User: The target is a DUF190 domain-containing protein: MIIQTCKGKRIRIFIGEAQEWHGKPLYRAIVEAVQQHGAAGATVMRGIEGFGPEHHLSTERLPDISENLPILIDIIERTDRVEALLPLLDGMVQRGMITVTSVEIISKKQY

The starting nanobody, numbered sequentially like the target, is: EVQLVESGGGLVQAGGSLRLFCAASGFTDDYYTTAWLRQAPGKRREWVADINTFGRTNYADSVKDRFTISRDNAKNTVSLQMNSLKPEDTAIYFCARAEGYIIVGILSPLELYDYWGQGTQVTVSS

The two are predicted to dock like this:
């Protein structure tokens, strides 16, 4: 078995579920923009509890404050393709955090 | 071997200007945020301005329209142009950097900055 690796980046986007972009949920707009940019994929995860830099707790266990749960969007892409994607994402996220870490993407050679 | 070094501090009359520089060396990540923070005597360290890898800038309300942060990638430096200086701007100014992060928004938690310079004194006399 031959294992091939390439250099990539993991982009993680931390935003609130209630944030909007031109009238639609921001997390949805990000997925659409990433897809239109030709990225291999994006996964949206909704947190059940958390808080951001303002230190206000959000939790689905308390319905009165469950409306702005944390959203994590996870994108793994080749390093050379990330450079065009990151300026787009930086422009869309006005409140939140984008982290970028280096990864090695592992694939197996097809038989 | 990573290092941040501030320069450009000094004594200036109220209404005057100074330009601070933050030189970075030894860093290898392409994605980062550089910030200026300041600490006045007897006060907590406060965030002043930041700039990320993409050139996006943010400013504290107290310095907005008077200070300008900019970046020179060829020289691996970040600068802070400070105009219309007031006695309240007197502080030690620190350069700080978050590696492997792009910080967006106007709230930058101090805990995200992994590297700090030694600081440069700015004194504004009336």
């Amino acid at each position: 078995m031959i294992i091939q690796t390439c250099k990539g980046k993991r982009i993680r986007i931390f935003i609130g579920e209630a944030q909007e972009w031109h009238g639609k949920p921001l997390y949805r707009a990000i997925v659409e923009a990433v897809q239109q940019h030709g990225a291999a994929g994006a996964t949206v995860m909704r947190g059940i509890e958390g808080f951001g830099p303002e230190h206000h707790l959000s939790t689905e266990r308390l319905p009165d404050i469950s409306e702005n749960l944390p959203i994590l969007i996870d994108i793994i892409e080749r390093t050379d393709r990330v450079e065009a994607l990151l300026p787009l994402l930086d422009g869309m996220v006005q409140r939140g955090m984008i982290t970028v870490t280096s990864v090695e993407i592992i694939s197996k050679k097809q038989y | 071997e990573v290092q941040l070094v501030e320069s450009g501090g000094g004594l200036v009359q109220a209404g005057g200007s100074l330009r601070l520089f933050c030189a970075a060396s030894g860093f290898t990540d392409d994605y980062y945020t550089t910030a200026w923070l300041r600490q006045a005597p007897g006060k907590r360290r406060e965030w002043v301005a930041d700039i990320n890898t993409f050139g996006r800038t943010n400013y504290a309300d107290s310095v907005k329209d008077r200070f300008t942060i900019s970046r020179d990638n060829a020289k691996n430096t970040v600068s802070l142009q400070m105009n219309s200086l007031k006695p309240e701007d007197t502080a030690i100014y620190f350069c700080a950097r978050a590696e492997g992060y792009i910080i967006v928004g106007i709230l930058s938690p101090l805990e995200l900055y992994d590297y700090w310079g030694q600081g440069t004194q700015v004194t504004v006399s009336s």

All structures and binding effects here are computed, not measured.

Does the binder's Tyr31Glu/Arg56Ile mutant lose affinity for the target?

Advisor: The starting design has no reliable pose, so the contacts of these CDR1 and CDR2 residues are unknown. Yes, affinity is predicted to fall. The mutant cannot be placed reliably either, leaving the cause open.

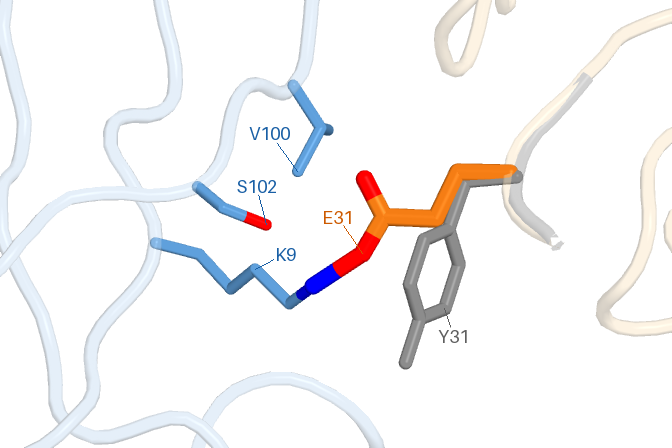
Tyr31Glu with the old binder laid onto the new pose, showing the old side chain in gray, the new in orange, and target Lys9, Val100 and Ser102 in blue. These views use one predicted model apiece and draw its polar contacts as dashes; the text counts only contacts that most of the models share.

User: Imagine the starting design with only Leu112Glu, in CDR3. How does its affinity compare?

Advisor: Leu112's partners are likewise unknown. Predicted affinity is lower, with no dependable pose to explain why.

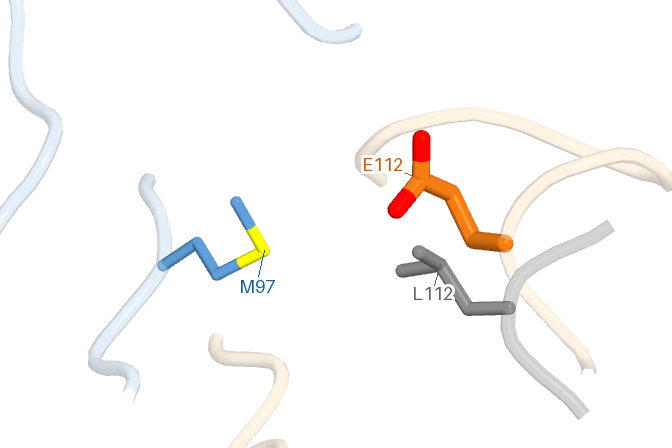
Leu112Glu with target Met97.

User: Would Asn52Lys/Leu112Tyr compromise the binder's hold?

Advisor: Neither Asn52, in CDR2, nor Leu112 has assignable contacts. Yes, the hold is expected to loosen. Placement remains uncertain, and the starting design stays the running best.

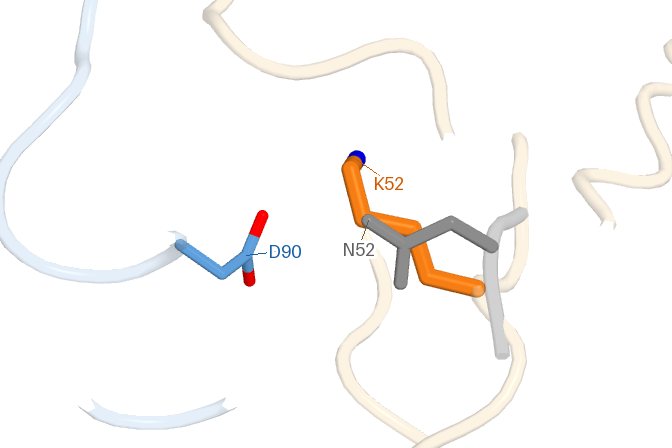
Asn52Lys with target Asp90.

User: Does Ile103Ala push affinity up or down?

Advisor: Ile103 sits in CDR3, its contacts unresolved. Predicted affinity goes up, making this mutant the running best. A credible pose emerges, with Ala103 just grazing target Asp90. Since alanine contributes so little contact, the gain may come from removing obstructive bulk.

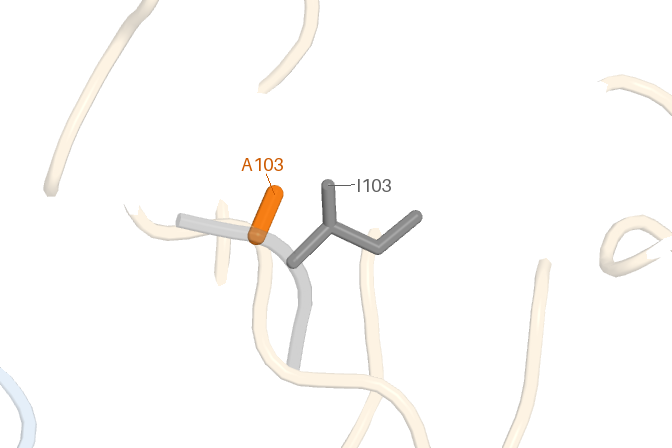
Ile103Ala, with no target residue near enough to draw.

User: True or false: Tyr101Val/Ile102Tyr is predicted to bind less tightly than the running best.

Advisor: In CDR3, Tyr101 rests against target Met97. Ile102 nestles against target Leu86, Ile98 and Val100 and shares a backbone hydrogen bond with Ile98. True, modelled binding weakens, and the pose becomes uncertain. Tyrosine may crowd that hydrophobic patch, or valine may cover Met97 poorly.

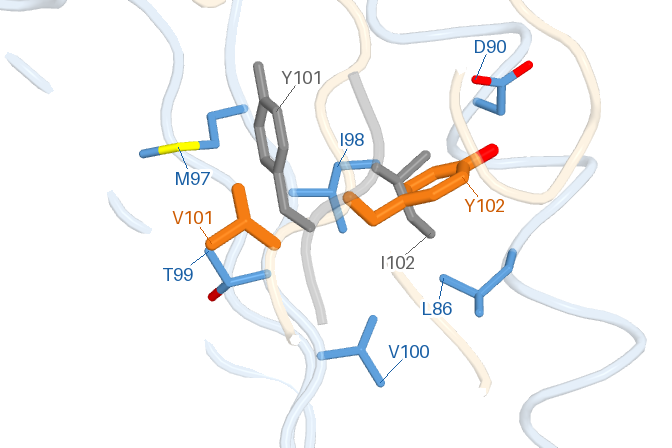
Tyr101Val/Ile102Tyr with target Leu86, Met97, Ile98 and Val100.

User: Does the binder attach better after Asn52Lys/Phe54Met?

Advisor: Asn52 hydrogen-bonds to target Asp90, while its CDR2 neighbor Phe54 lies against the target helix at Leu86, Pro87 and Asp90. No, predicted attachment is far poorer, with no reliable pose. Flexible methionine may cover the helix less well than a flat ring, though lysine could also fit badly.

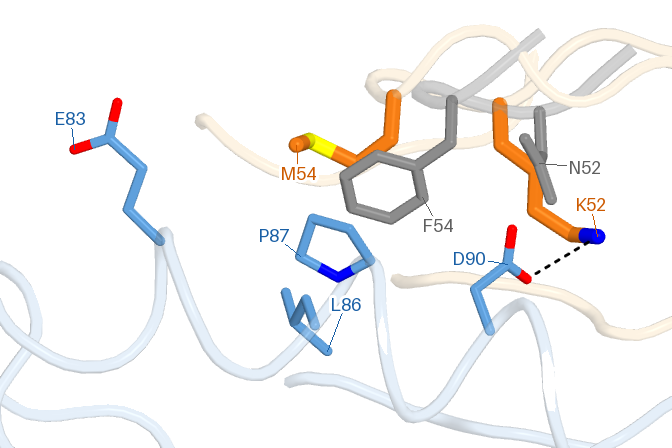
Asn52Lys/Phe54Met with target Glu83, Leu86, Pro87 and Asp90.

User: Does Arg56Asn/Tyr101Asn lose affinity?

Advisor: Arg56 hydrogen-bonds to the target backbone at Asp90 and Val93, and both bonds to and leans on target Gln94. Tyr101 covers target Met97. Yes, the computed loss is large, and the pose is no longer trustworthy. Asparagine probably lacks the reach of arginine, the nonpolar surface of tyrosine, or both.

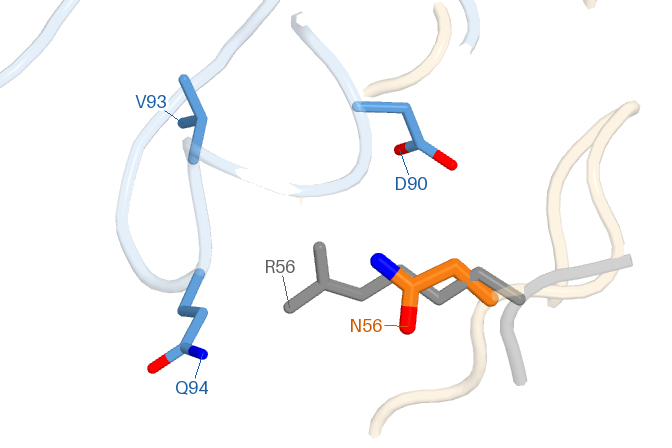
Arg56Asn with target Asp90, Val93 and Gln94.

User: Imagine the running best with Val104Tyr/Leu107Arg, both in CDR3. How does it compare?

Advisor: Val104 touches target Val93, Gly96 and Ile98, and Leu107 touches target Pro53. Predicted affinity is far higher, and both mutations carry forward.

Tyr104 lies against target Asp90, Val93, Arg95 and Ile98, hydrogen-bonds to Asp90, and pairs its backbone with that of Gly96. Arg107 finds no lasting partner. The pose shifts, bringing binder Ile106 onto target Met97, while Asn52 loses its bond to Asp90 and Arg56 its bonds to Val93 and Gln94. A large ring with a polar tip plausibly suits this partly greasy, partly charged site, though this pair does not separate the two mutations.

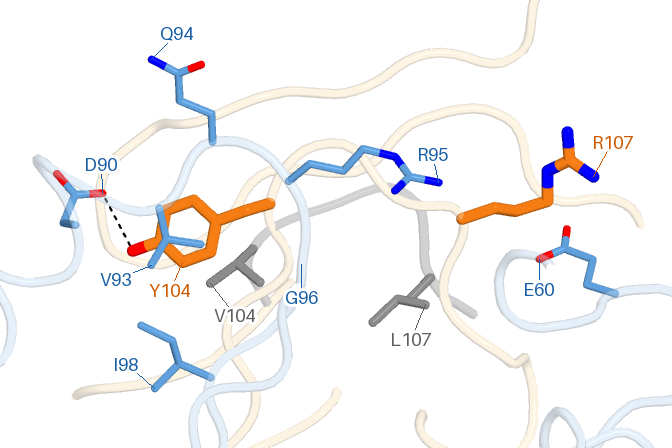
Val104Tyr/Leu107Arg with target Glu60, Asp90, Val93, Arg95, Gly96 and Ile98.

User: Would Tyr31Asp/Arg107Tyr compromise the hold?

Advisor: Tyr31 covers target Val82, Leu86 and Val100, while Arg107 has no stable contact. Yes, the modelled hold is much weaker. Asp31 disengages and Tyr107 meets target His56. In the shifted pose, binder Tyr32, Asn52 and Arg56 gain contacts, but Ile102 stops packing against target Ile98 and Ile106 leaves Met97. A short, charged aspartate probably suits the hydrophobic patch poorly, although Tyr107 may share the blame.

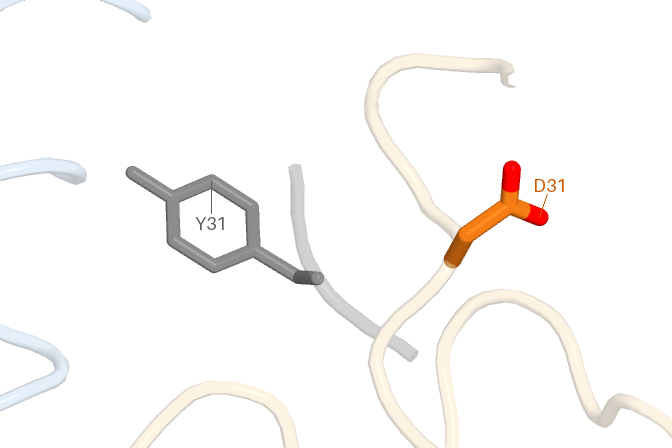
Tyr31Asp with the old binder laid onto the new pose and no target residue near enough to draw.

User: Does Ile106Phe/Glu111Gly move affinity up or down?

Advisor: In CDR3, Ile106 sits against target Arg95, Gly96 and Met97, and Glu111 brushes target His56. Sharply down, in the prediction. Phe106 keeps Gly96 but trades Arg95 and Met97 for target Pro53, while Tyr104 adds packing against Gly96. The ring may fit poorly here, or glycine may make the loop too flexible.

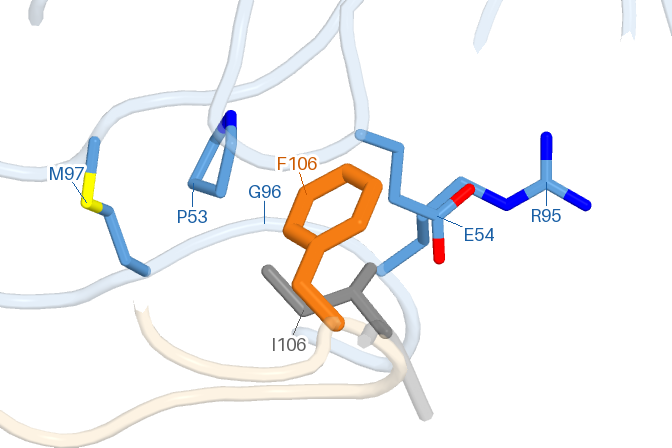
Ile106Phe with target Pro53, Glu54, Arg95, Gly96 and Met97.

User: True or false: Tyr101Ser/Gly105Thr is expected to bind less tightly.

Advisor: Tyr101 contacts target Met97, and Gly105, also in CDR3, skims target Gln94 and Arg95. True, computed binding is far weaker, and the binder cannot be placed with confidence. Serine may leave Met97 uncovered, or threonine may crowd a turn suited to glycine.

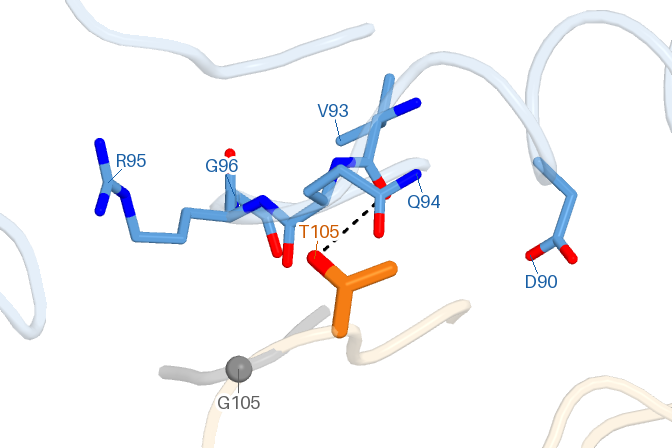
Gly105Thr with target Asp90 and Val93 through Gly96.

User: Does the binder attach better with Tyr104Thr/Glu111Asp?

Advisor: Tyr104 bonds to target Asp90 and Gly96 and spans Val93, Arg95 and Ile98; Glu111 grazes target His56. No, it is predicted to attach far less well. Thr104 retains Val93, Ile98 and a bond to Gly96's backbone but loses Asp90 and Arg95, and Asp111 has no regular partner. As the pose shifts, binder Asn52 and Arg56 regain hydrogen bonds and Ile106 leaves target Met97. Threonine seems too small to span the site.

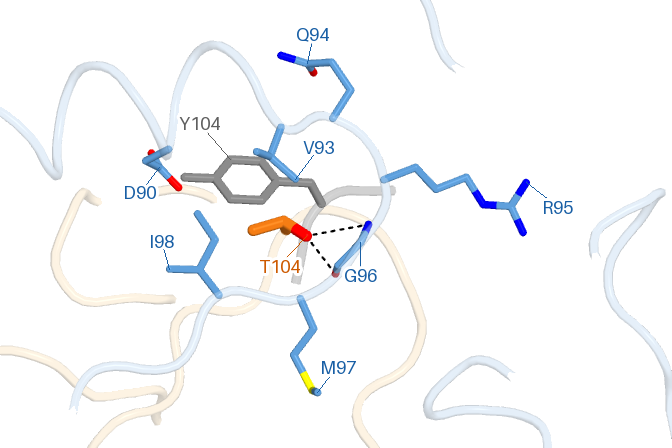
Tyr104Thr with target Asp90 and Val93 through Ile98.

User: Does Tyr104Ser/Arg107Lys lose affinity?

Advisor: Tyr104 bridges target Asp90 and Ile98, while Arg107 holds nothing consistently. Yes, predicted affinity drops greatly. Ser104 bonds to the target backbone at Val93 and Gly96 and touches Val93 and Gln94; Lys107 stays unengaged. The pose moves, restoring Asn52's bond to Asp90 but costing Ile102 its packing against Ile98. The new polar contacts apparently cannot replace the ring.

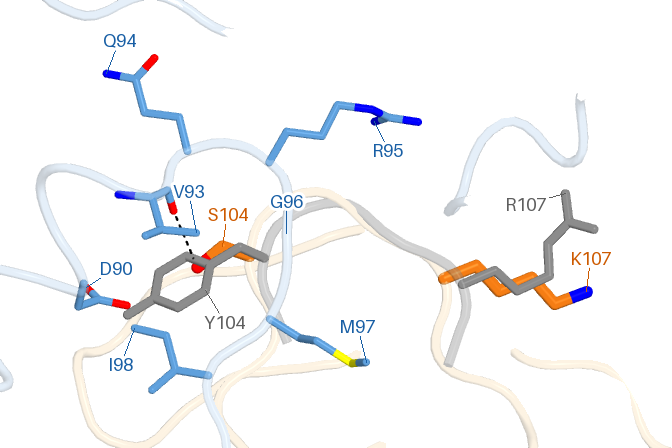
Tyr104Ser/Arg107Lys with target Asp90 and Val93 through Ile98.

User: Imagine adding only Ser108Leu/Glu111Asp. How does affinity compare?

Advisor: Ser108, in CDR3, has no persistent contact, and Glu111 only brushes target His56. Computed affinity is higher, so this mutant becomes the running best. Leu108 lightly touches target Met97, and Asp111 has no firm partner. Binder Tyr101 gains packing against target Thr99, and Tyr104 against Gly96. The benefit may be indirect, through a better-seated loop, and neither mutation can be credited alone.

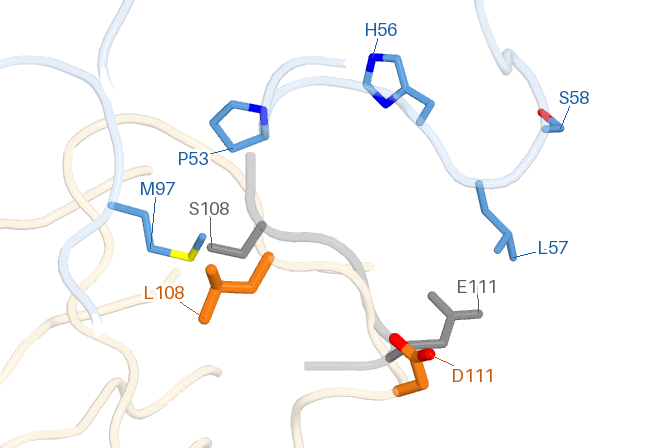
Ser108Leu/Glu111Asp with target Pro53, His56, Leu57, Ser58 and Met97.

User: Would Tyr104Arg/Arg107His compromise the hold?

Advisor: Tyr104 now contacts target Asp90, Val93, Arg95, Gly96 and Ile98; Arg107 remains unengaged. Yes, severely, according to the prediction. Arg104 bonds to the target backbone at Asp90, Val93 and Gly96 and touches Val93 and Gln94, but leaves Arg95 and Ile98. His107 finds no stable partner. Binder Asn52 and Arg56 gain contacts with Asp90, yet these seem not to offset the lost aromatic packing.

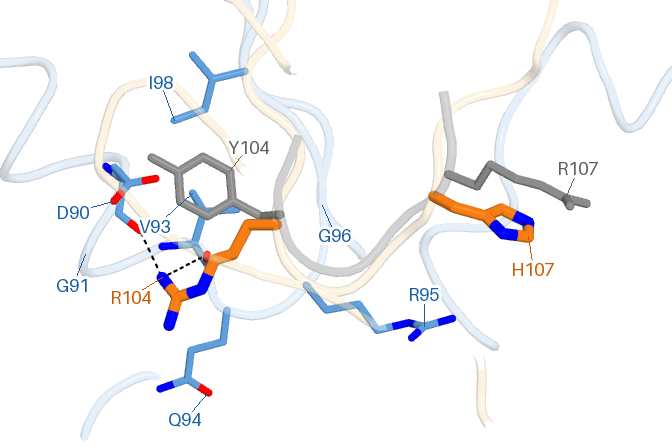
Tyr104Arg/Arg107His with target Asp90, Val93 through Gly96, and Ile98.

User: Does Tyr31Trp push affinity up or down?

Advisor: Tyr31 now rests on target Leu86 and Val100. Neither direction, the prediction suggests, so the running best keeps tyrosine. Trp31 touches the same pair, implying that either ring can cover this patch. Binder Asp30 also comes near the like-charged target Glu83, which might cancel a small gain.

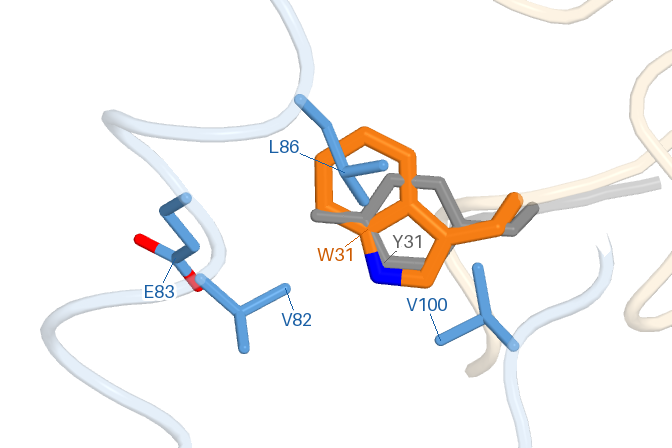
Tyr31Trp with target Val82, Glu83, Leu86 and Val100.

User: True or false: Tyr104His is predicted to bind less tightly than the running best.

Advisor: Tyr104 fills the space between target Asp90 and Ile98, hydrogen-bonding to Asp90 and Gly96. True, modelled binding is far weaker. His104 keeps both bonds and adds one to Asp90's backbone, but packs only against Asp90 and Val93. This single mutation isolates the position and suggests that tyrosine's reach across target Arg95, Gly96 and Ile98 matters beyond its hydrogen bonds.

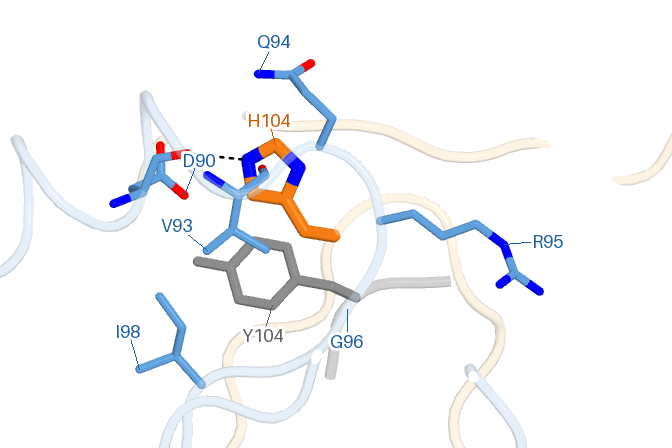
Tyr104His with target Asp90, Val93 through Gly96, and Ile98.

User: Which design is best overall, and what does this target want?

Advisor: The best carries Ile103Ala/Val104Tyr/Leu107Arg/Ser108Leu/Glu111Asp, with a confidently modelled interface and far better predicted binding than the start. Its sequence is: EVQLVESGGGLVQAGGSLRLFCAASGFTDDYYTTAWLRQAPGKRREWVADINTFGRTNYADSVKDRFTISRDNAKNTVSLQMNSLKPEDTAIYFCARAEGYIAYGIRLPLDLYDYWGQGTQVTVSS

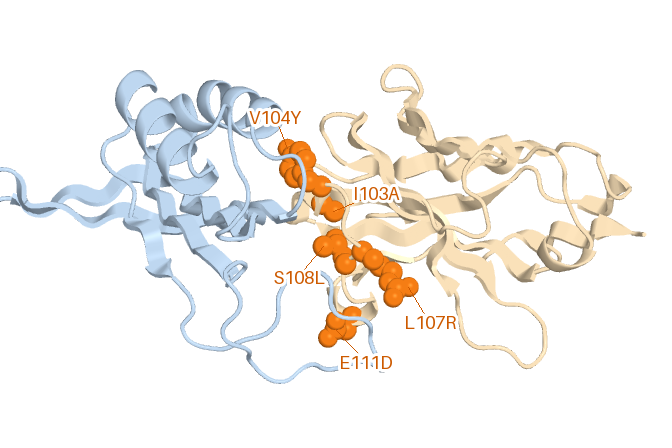
The whole final complex, with the target pale blue, the binder pale orange and side chains that differ from the start as orange spheres.

The predictions favor a CDR3 that runs along the target's strand, with binder Gly100, Ile102 and Tyr104 forming backbone hydrogen bonds to target Val100, Ile98 and Gly96, respectively. The clearest side-chain preferences are tyrosine at binder position 104, combining broad packing with a bond to target Asp90, and small alanine over isoleucine at 103.

Around these, they favor an aromatic ring at binder position 31, over target Leu86 and Val100. Binder Phe54 covers the helix, Arg56 forms a salt bridge with target Asp90, and Tyr101 covers target Met97 and Thr99. Binder Ile102 and Ile106 supply branched hydrophobic contacts along the strand and adjoining loop. These preferences are less certain, resting mostly on paired mutations.

The predictions argue against small or basic residues, or histidine, at binder position 104. More tentatively, they disfavor acids at 31, lysine at 52, smaller side chains at 101, and extra bulk at 102, 105 or 106. On this surface, added hydrogen bonds do not appear to repay lost packing.